User: The target is L-2-amino-thiazoline-4-carboxylic acid hydrolase, from Bacteria.
Target sequence: MVRDEMTQAVRSAIEDRAMYLYLLFKEMQAAFGNEKAEAVARRAIFRYGQVKGRAGGPMRLPEDFVEHQMRPGRQEIFEKEVAERSSERCEIRFRYCPLVEAWKRLGATDQELAQLCDIAMEGDHGMLSDTPLELLVPATLAKGDPCCRLVVQLRK
Starting minibinder, the first template: RYKLYLPFSDYSPEFLVDLFRKFIRQTDSEDAAAALFALIMSGGDDEVEFDLTEEEAQEIEDFVEDYYQ

This is the structural model for those sequences.
């Protein structure tokens, strides 16, 4: 299963970031327990997402999120597909997650995969935090679903 | 807002994890711990902006400089 060199290079960089998320999180768990470790990790990743969101330009409608996620050259990395697209609600499906695959190679348990994925999703919440949009994630590869489902809609 | 920089490409994963482990045991600031976490996870060679107090940013910079020795 060979992918083009750009896709593999980007996946490798994402896998390195996933490795650090895992290793640093485990250090925090050992130092001050699971609850505090999760809180600190979520804050870190949420803030990082905010930085990326500010750099990525304004998003006002769910369709703007689709345009952000489906930029040319980026779709193959997570094997993304648009399942729904309207001015009120959009859904993107990810059929591959380099983060999950990296965590599996590091020996993460099924429970750890689900936890790490939830923590990593704070990045997308951070990205949308200054927008009128909210993110729902009703299914994830980390929990054994056939794909991740990312649903974006206007905040009520 | 402070930009933080870590020359990530000069250090092994084991070095960076040990640096982080020691920092989180010394700091009283969850925001400082979160900032260093994010910096390492992001690849480190780019400056990253954080909402930190001047004291928190200085704490991280001083620790990294001392650890580098």
Every structure and outcome discussed here is a structural model's prediction, likely but not verified by experiment.
The first mutant is F8L+F37W. What do those two residues do in the template, and what happens?

Model: F8 sits in the loop before helix 1 and touches target Y20. F37, on helix 2, lies among target L21, L24, M28, A41, A44 and I45. The mutant is a poorer predicted binder, so the template stays. L8 has no lasting contact with the target, while W37 gives up I45 and gains F25 and V40. Leucine is smaller than phenylalanine and has no ring, which may explain the lost Y20 contact. The larger tryptophan finds plenty to touch, yet that doesn't rescue the pair.

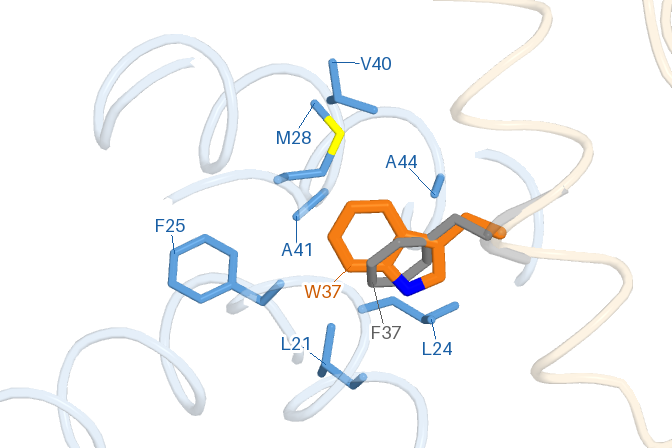
Close-up of F37W beside target L21, L24, F25, M28, V40, A41 and A44, with the old side chain gray, the new one orange and the target's residues blue. In every panel, a dashed line is a polar contact in that particular model; the text follows the consensus of the predictions, so the two can differ.

User: Next is F20M+A38S, on the same template. Where do these residues sit?

Model: F20 is on helix 1, against target L24, E27 and M28. A38 is on helix 2, against target A44. This mutant is a much poorer predicted binder, and the template is kept. The model no longer places the binder with any confidence, so there are no new contacts to read. Methionine lacks F20's aromatic ring and serine brings a polar group to a nonpolar neighbor; either could contribute, and the pair can't separate them.

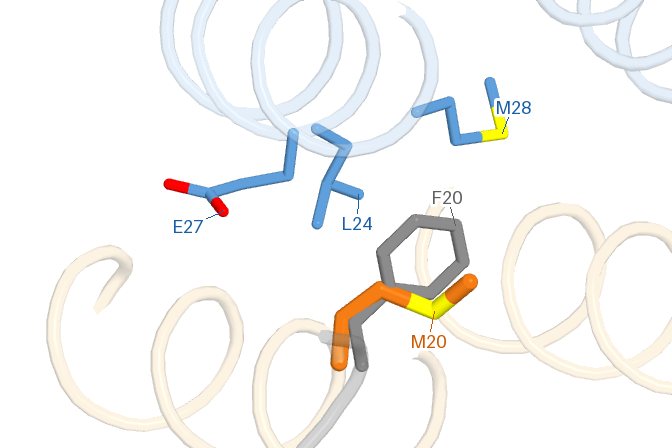
Close-up of F20M, with target L24, E27 and M28.

User: What about F20L+F37W? That keeps position 20 nonpolar and brings back the tryptophan.

Model: The template has F20 on target L24, E27 and M28, and F37 on the L21, L24, M28, A41, A44 and I45 patch. Together the substitutions make a much poorer predicted binder, and the template is unchanged. No trustworthy placement remains. F37W alongside F8L cost less than this, so F20L is a plausible source of the extra loss, perhaps because leucine fills less space than phenylalanine. That comparison is a hint, since the partners differ.

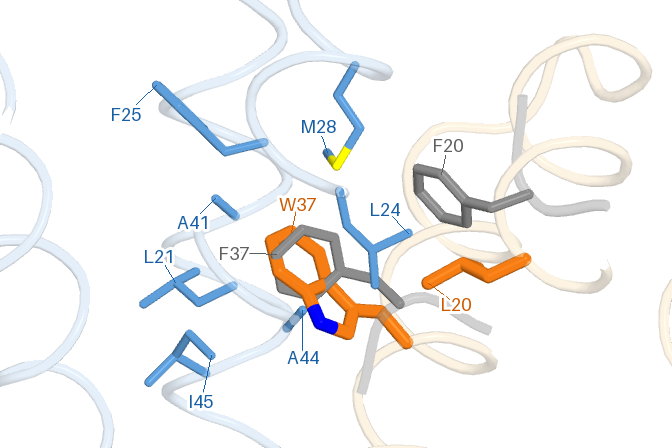
Close-up of F37W and F20L, with target L21, L24, F25, M28, A41, A44 and I45.

User: And F20L+I24S, both on helix 1?

Model: F20 contacts target L24, E27 and M28, and I24, one turn further along, contacts target E27, M28, A31 and F32. Changing both gives a much poorer predicted binder, so the template carries on. The model loses a clear pose again. Serine is small and polar, a weak replacement for isoleucine beside M28, A31 and F32, and the smaller L20 probably thins the same face of the helix.

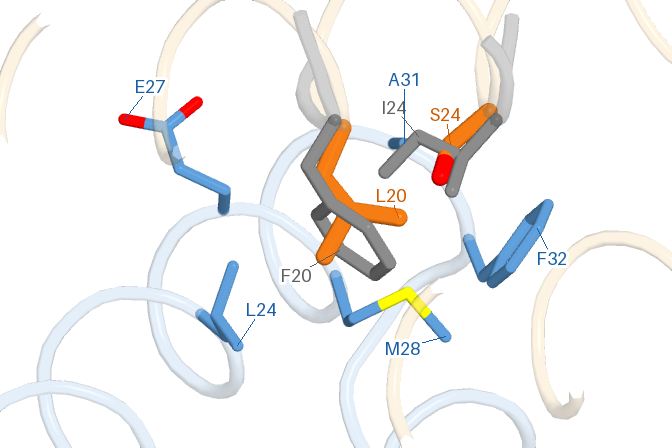
Close-up of I24S and F20L, with target L24, E27, M28, A31 and F32.

User: The next mutant is F8R+D51H. One puts a charge in the loop, the other removes one from helix 3.

Model: F8 touches target Y20, and D51 forms a salt bridge with target R47. The mutant is level with the template as a predicted binder, so the template isn't replaced. R8 still lies against Y20. H51 makes only slight contact with R47, and the binder's M41 loses target R17. Histidine lacks aspartate's negative charge, which fits the missing salt bridge. Either both positions are tolerant or a gain at one hides a loss at the other.

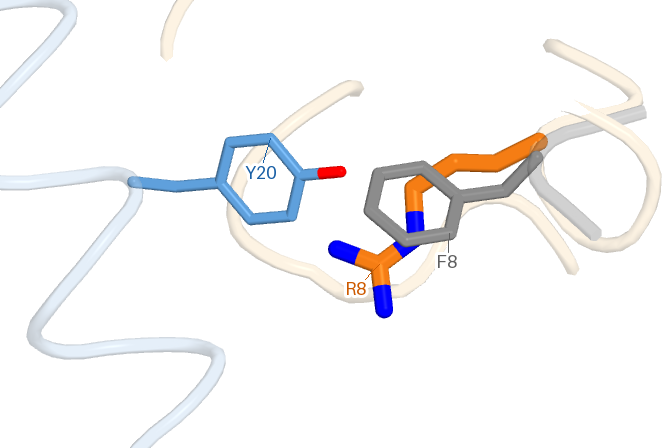
Close-up of F8R, with target Y20.

User: How does L16Y+F20M compare? Both are on helix 1.

Model: L16 rests on target Y20, and F20 on target L24, E27 and M28. The result is a much poorer predicted binder, and the template holds. This time a pose survives. Y16 still meets Y20, but M20 keeps only L24. F8 also loses Y20, while M41 gains Y20 and F50 gains target R47. The reduced contact at position 20 is a likely part of the loss, since methionine has no ring to offer there.

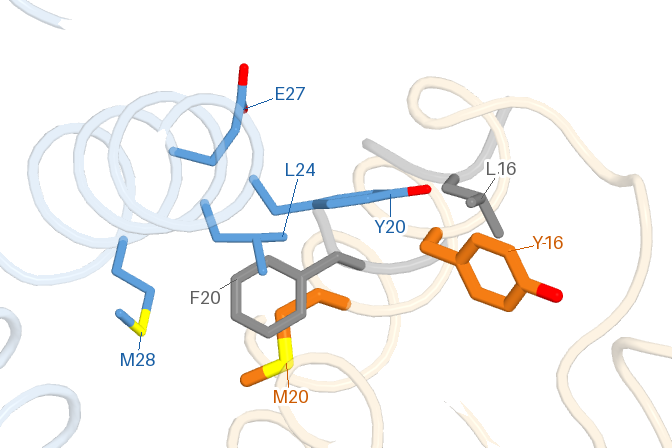
Close-up of F20M and L16Y, with target Y20, L24, E27 and M28.

User: Then try F20Y+A34E. Tyrosine at least keeps the ring.

Model: F20 sits against target L24, E27 and M28; A34, on helix 2, sits against target R43 and A44. Even so, the mutant is a much poorer predicted binder, and the template stays in place. No reliable pose is left. Tyrosine's added hydroxyl may suit the nonpolar L24 and M28 badly. Glutamate could in principle attract R43, but no such contact can be read from this model.

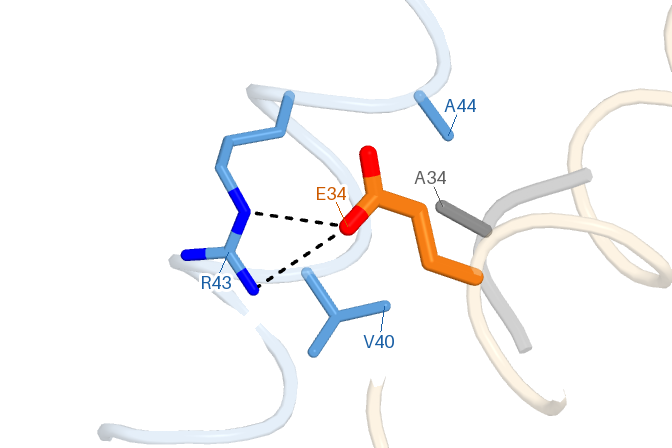
Close-up of A34E, with target V40, R43 and A44.

User: What if two helix 2 positions both become isoleucine, as in A34I+F37I?

Model: A34 touches target R43 and A44, and F37 covers target L21, L24, M28, A41, A44 and I45. The double mutant is a poorer predicted binder, though not among the heaviest losses, and the template remains. I34 keeps R43 and A44. I37 keeps only L24, M28 and A44, and F8 loses Y20. Isoleucine is smaller than phenylalanine, which probably accounts for the reduced coverage at 37.

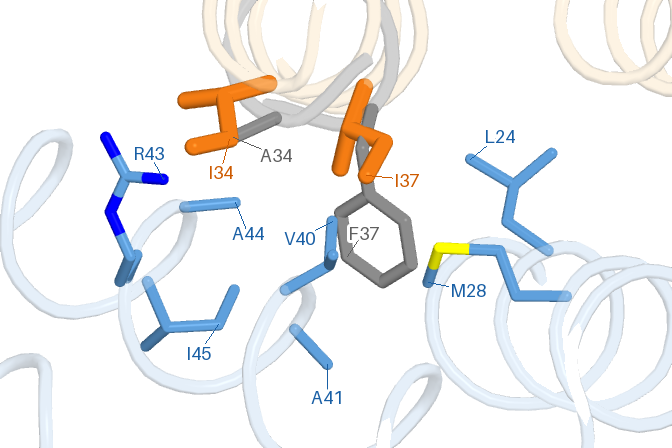
Close-up of F37I and A34I, with target L24, M28, V40, A41, R43, A44 and I45.

User: Now I24K+A38M, a charge on helix 1 and a longer side chain on helix 2.

Model: I24 lies against target E27, M28, A31 and F32, and A38 against target A44. The substitutions yield a much poorer predicted binder, so the template is retained. The model can't settle the binder on the site. Lysine might attract E27, but its charge is poorly suited to M28, A31 and F32. Methionine may be too bulky where alanine meets A44. The two effects can't be told apart.

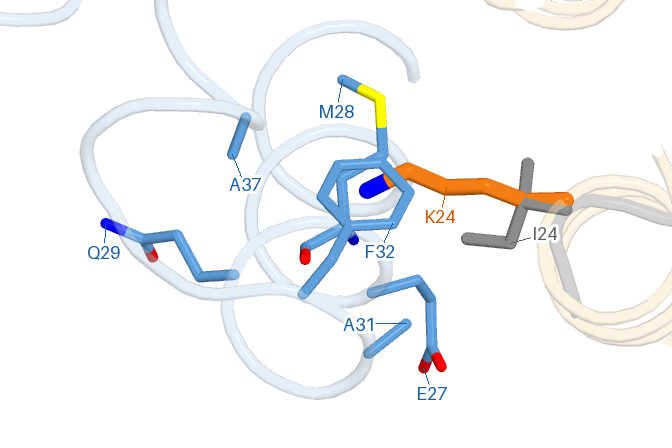
Close-up of I24K, laid onto the template's pose, with target E27, M28, Q29, A31, F32 and A37.

User: Does F20V+F37Y do anything different?

Model: It changes the same two contact regions: F20 on target L24, E27 and M28, and F37 on target L21, L24, M28, A41, A44 and I45. The mutant is a much poorer predicted binder, and the template is still the one to build on. Its pose is too uncertain to interpret. Valine is far smaller than phenylalanine, and tyrosine adds a polar group beside mostly nonpolar residues, so both could hurt.

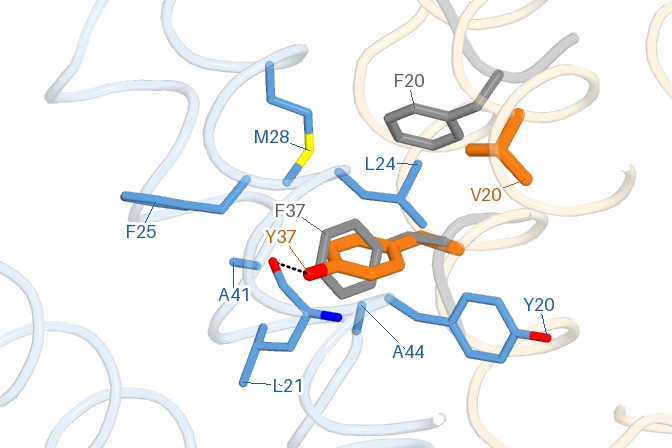
Close-up of F37Y and F20V, with target Y20, L21, L24, F25, M28, A41 and A44.

User: F20H+A38H puts histidine at both places. What then?

Model: F20 touches target L24, E27 and M28, and A38 touches target A44. With both replaced, the mutant is a much poorer predicted binder, and the template is kept. No dependable pose emerges. Histidine has a ring, but a polar one, a likely mismatch for L24 and M28. At 38 it is also much larger than alanine.

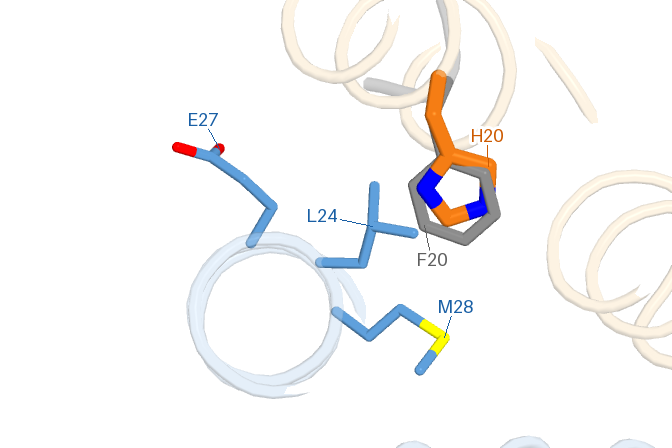
Close-up of F20H, with target L24, E27 and M28.

User: What about the neighbors I40A+M41D on helix 2?

Model: I40 contacts target Y20 and L24, while M41 contacts target R17, L21 and I45. This mutant is a much poorer predicted binder, leaving the template as it was. The binder's placement becomes unclear. Alanine removes most of isoleucine's nonpolar bulk. Aspartate might favor R17, but it puts a charge near L21 and I45, which probably costs more than it returns.

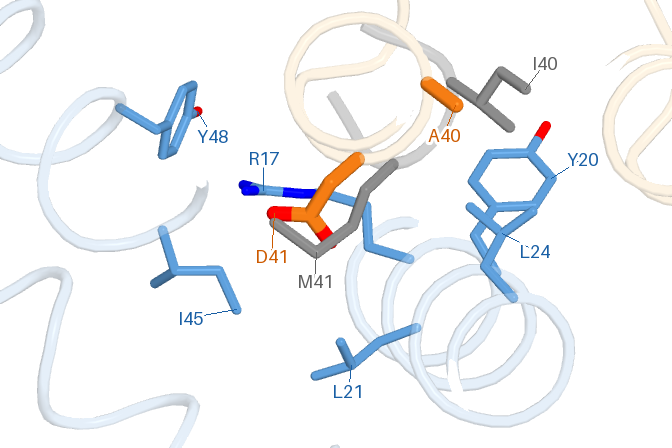
Close-up of M41D and I40A, with target R17, Y20, L21, L24, I45 and Y48.

User: Next, I24T+D31W. What does D31 contribute?

Model: D31, at the start of helix 2, forms a salt bridge with target R43. I24 touches target E27, M28, A31 and F32. The mutant is a much poorer predicted binder, and the template doesn't change. T24 now only grazes A31 and F32. W31 rests on R43, without the salt bridge. A33 gains target F32, and M41 gains Y20 and L24, while F8 loses Y20 and R25 loses A31. Threonine's smaller, more polar side chain and the missing charge at 31 are both plausible causes.

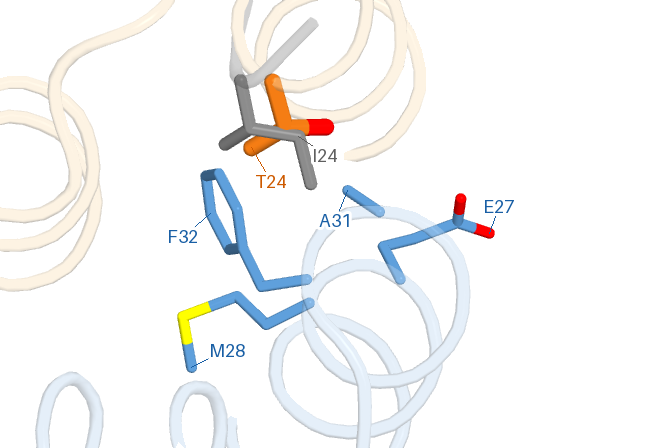
Close-up of I24T, with target E27, M28, A31 and F32.

User: And F20M+M41S?

Model: F20 meets target L24, E27 and M28; M41 meets target R17, L21 and I45. Swapping both makes a much poorer predicted binder, so the template goes forward as before. There is no pose to rely on. Serine is too short and polar to replace methionine's contacts with L21 and I45, and M20 again lacks the ring. Both probably matter, in unknown shares.

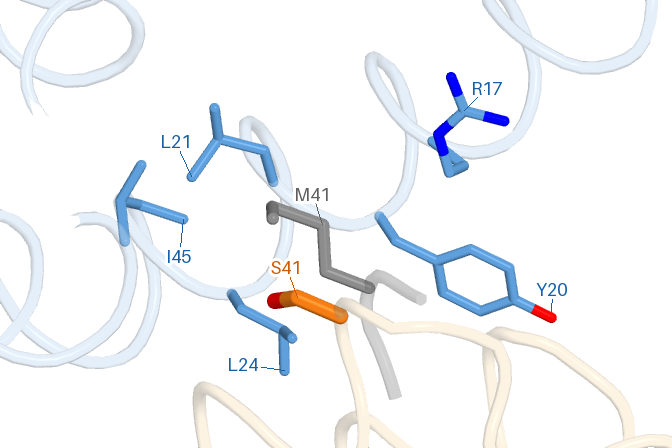
Close-up of M41S, with target R17, Y20, L21, L24 and I45.

User: F20L+M41I keeps both positions nonpolar. Is that enough?

Model: The old residues cover target L24, E27 and M28 from position 20, and R17, L21 and I45 from position 41. It isn't enough: this is a much poorer predicted binder, and the template survives. The model offers no firm placement. Since both new residues are nonpolar, polarity can't be the explanation. Lost size and shape are likelier, with leucine smaller than phenylalanine and isoleucine shorter than methionine.

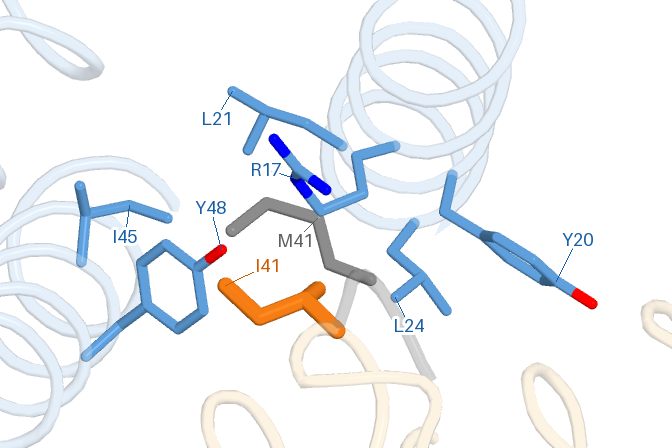
Close-up of M41I, with target R17, Y20, L21, L24, I45 and Y48.

User: How about M41I with F37W instead?

Model: F37 touches target L21, L24, M28, A41, A44 and I45, and M41 touches target R17, L21 and I45. The pair gives a much poorer predicted binder, and the template stands. W37 swaps I45 for F25 and V40, as it did beside F8L. I41 reaches only target Y48, losing all three earlier partners. F8 also loses Y20, and R25 loses A31. The shorter isoleucine is a reasonable suspect, as F37W beside F8L was less costly.

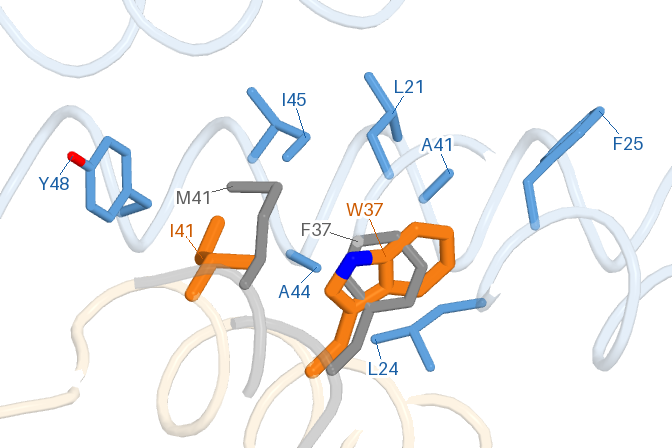
Close-up of F37W and M41I, with target L21, L24, F25, A41, A44, I45 and Y48.

User: Then A34V+M41F, which enlarges one side chain and makes the other aromatic.

Model: A34 lies on target R43 and A44, and M41 on target R17, L21 and I45. The mutant is a better predicted binder and becomes the new template, carrying V34 and F41. V34 adds V40 to its contacts, and F41 adds Y48. Elsewhere, V17 gains Y20, F37 gains F25, and D45 forms a hydrogen bond to Y48, while F8 loses Y20 and I24 loses A31. More nonpolar surface at 34 and an aromatic ring at 41 probably help, though their shares are unknown.

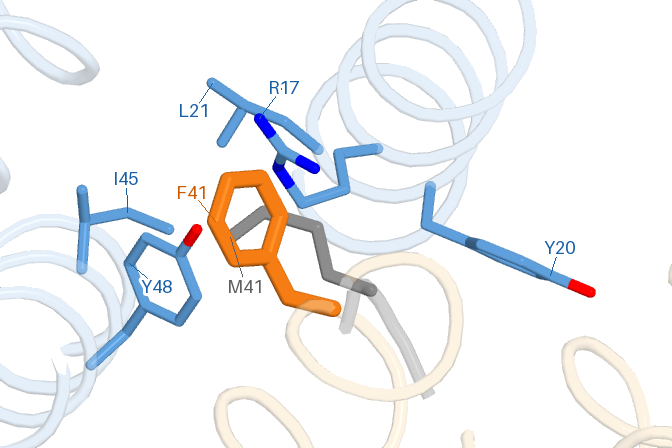
Close-up of M41F, with target R17, Y20, L21, I45 and Y48.

User: On that new template, what does F37E+E49I do?

Model: F37 now touches target L21, L24, F25, M28, A41 and A44, while E49, on helix 3, makes slight contact with target V51. The mutant is a better predicted binder again, so E37 and I49 are carried forward. E37 keeps only L24, A41 and A44, and I49 has no steady contact. D51 gains a salt bridge with R47 and touches V51. In exchange, D45 loses its hydrogen bond to Y48, E47 its salt bridge with target R74, and V48 its contact with V51. The contacts don't clearly explain the gain, least of all a charged residue beside nonpolar ones.

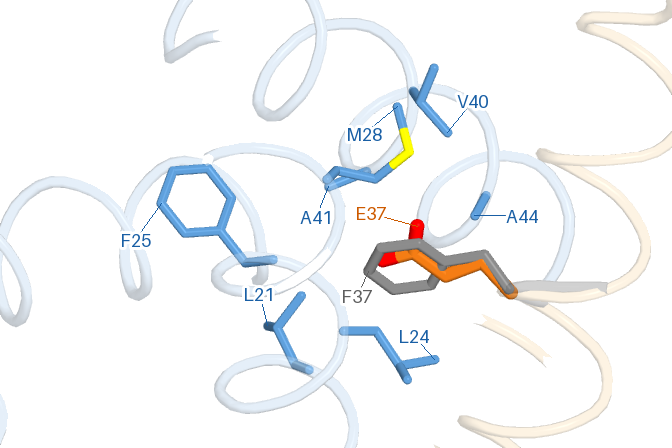
Close-up of F37E, with target L21, L24, F25, M28, V40, A41 and A44.

User: Which design is best overall, and what does this target want from a binder?

Model: The best is the starting design with A34V, M41F, F37E and E49I, a much better predicted binder than the start.
Final sequence: RYKLYLPFSDYSPEFLVDLFRKFIRQTDSEDAAVALEALIFSGGDDEVIFDLTEEEAQEIEDFVEDYYQ

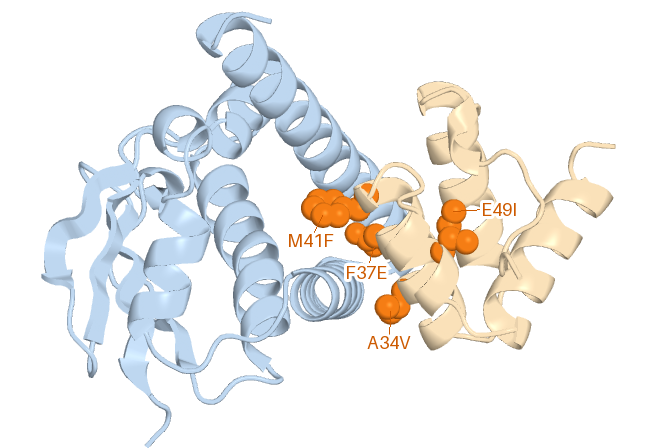
The whole final complex, with the target pale blue, the binder pale orange, and the side chains that differ from the start shown as orange spheres.

User: And the lessons, position by position?

Model: On helix 1, the predictions favor phenylalanine at 20, facing target L24, E27 and M28. Methionine, leucine, valine, tyrosine and histidine all appear in much poorer mutants, though always with a second substitution. Position 24 favors isoleucine near M28 and F32; serine, threonine and lysine all accompany large losses. P13, L16 and V17 supply nonpolar contact around Y20 and L23, and R21 pairs with E27.

On helix 2, acids at 30 and 31 suit target K36 and R43. Position 34 seems to favor a modest nonpolar residue such as valine, and 38 a small one, alanine. I40 covers Y20 and L24. Position 41 favors phenylalanine, which reaches R17, L21, I45 and Y48; aspartate, serine and isoleucine fare badly in their pairs. Position 37 is the puzzle: glutamate sits in the best design, while tryptophan, tyrosine and isoleucine appear only in losing pairs on the earlier template.

Further along, acids at 45, 47, 51 and 56 face target K52, R47 and R54. Position 8 looks less critical, since the best design does without its contact.

The predictions favor avoiding polar or undersized residues at 20 and 24, and bulk at 38. Because every mutant changes two positions, each of these lessons remains an inference.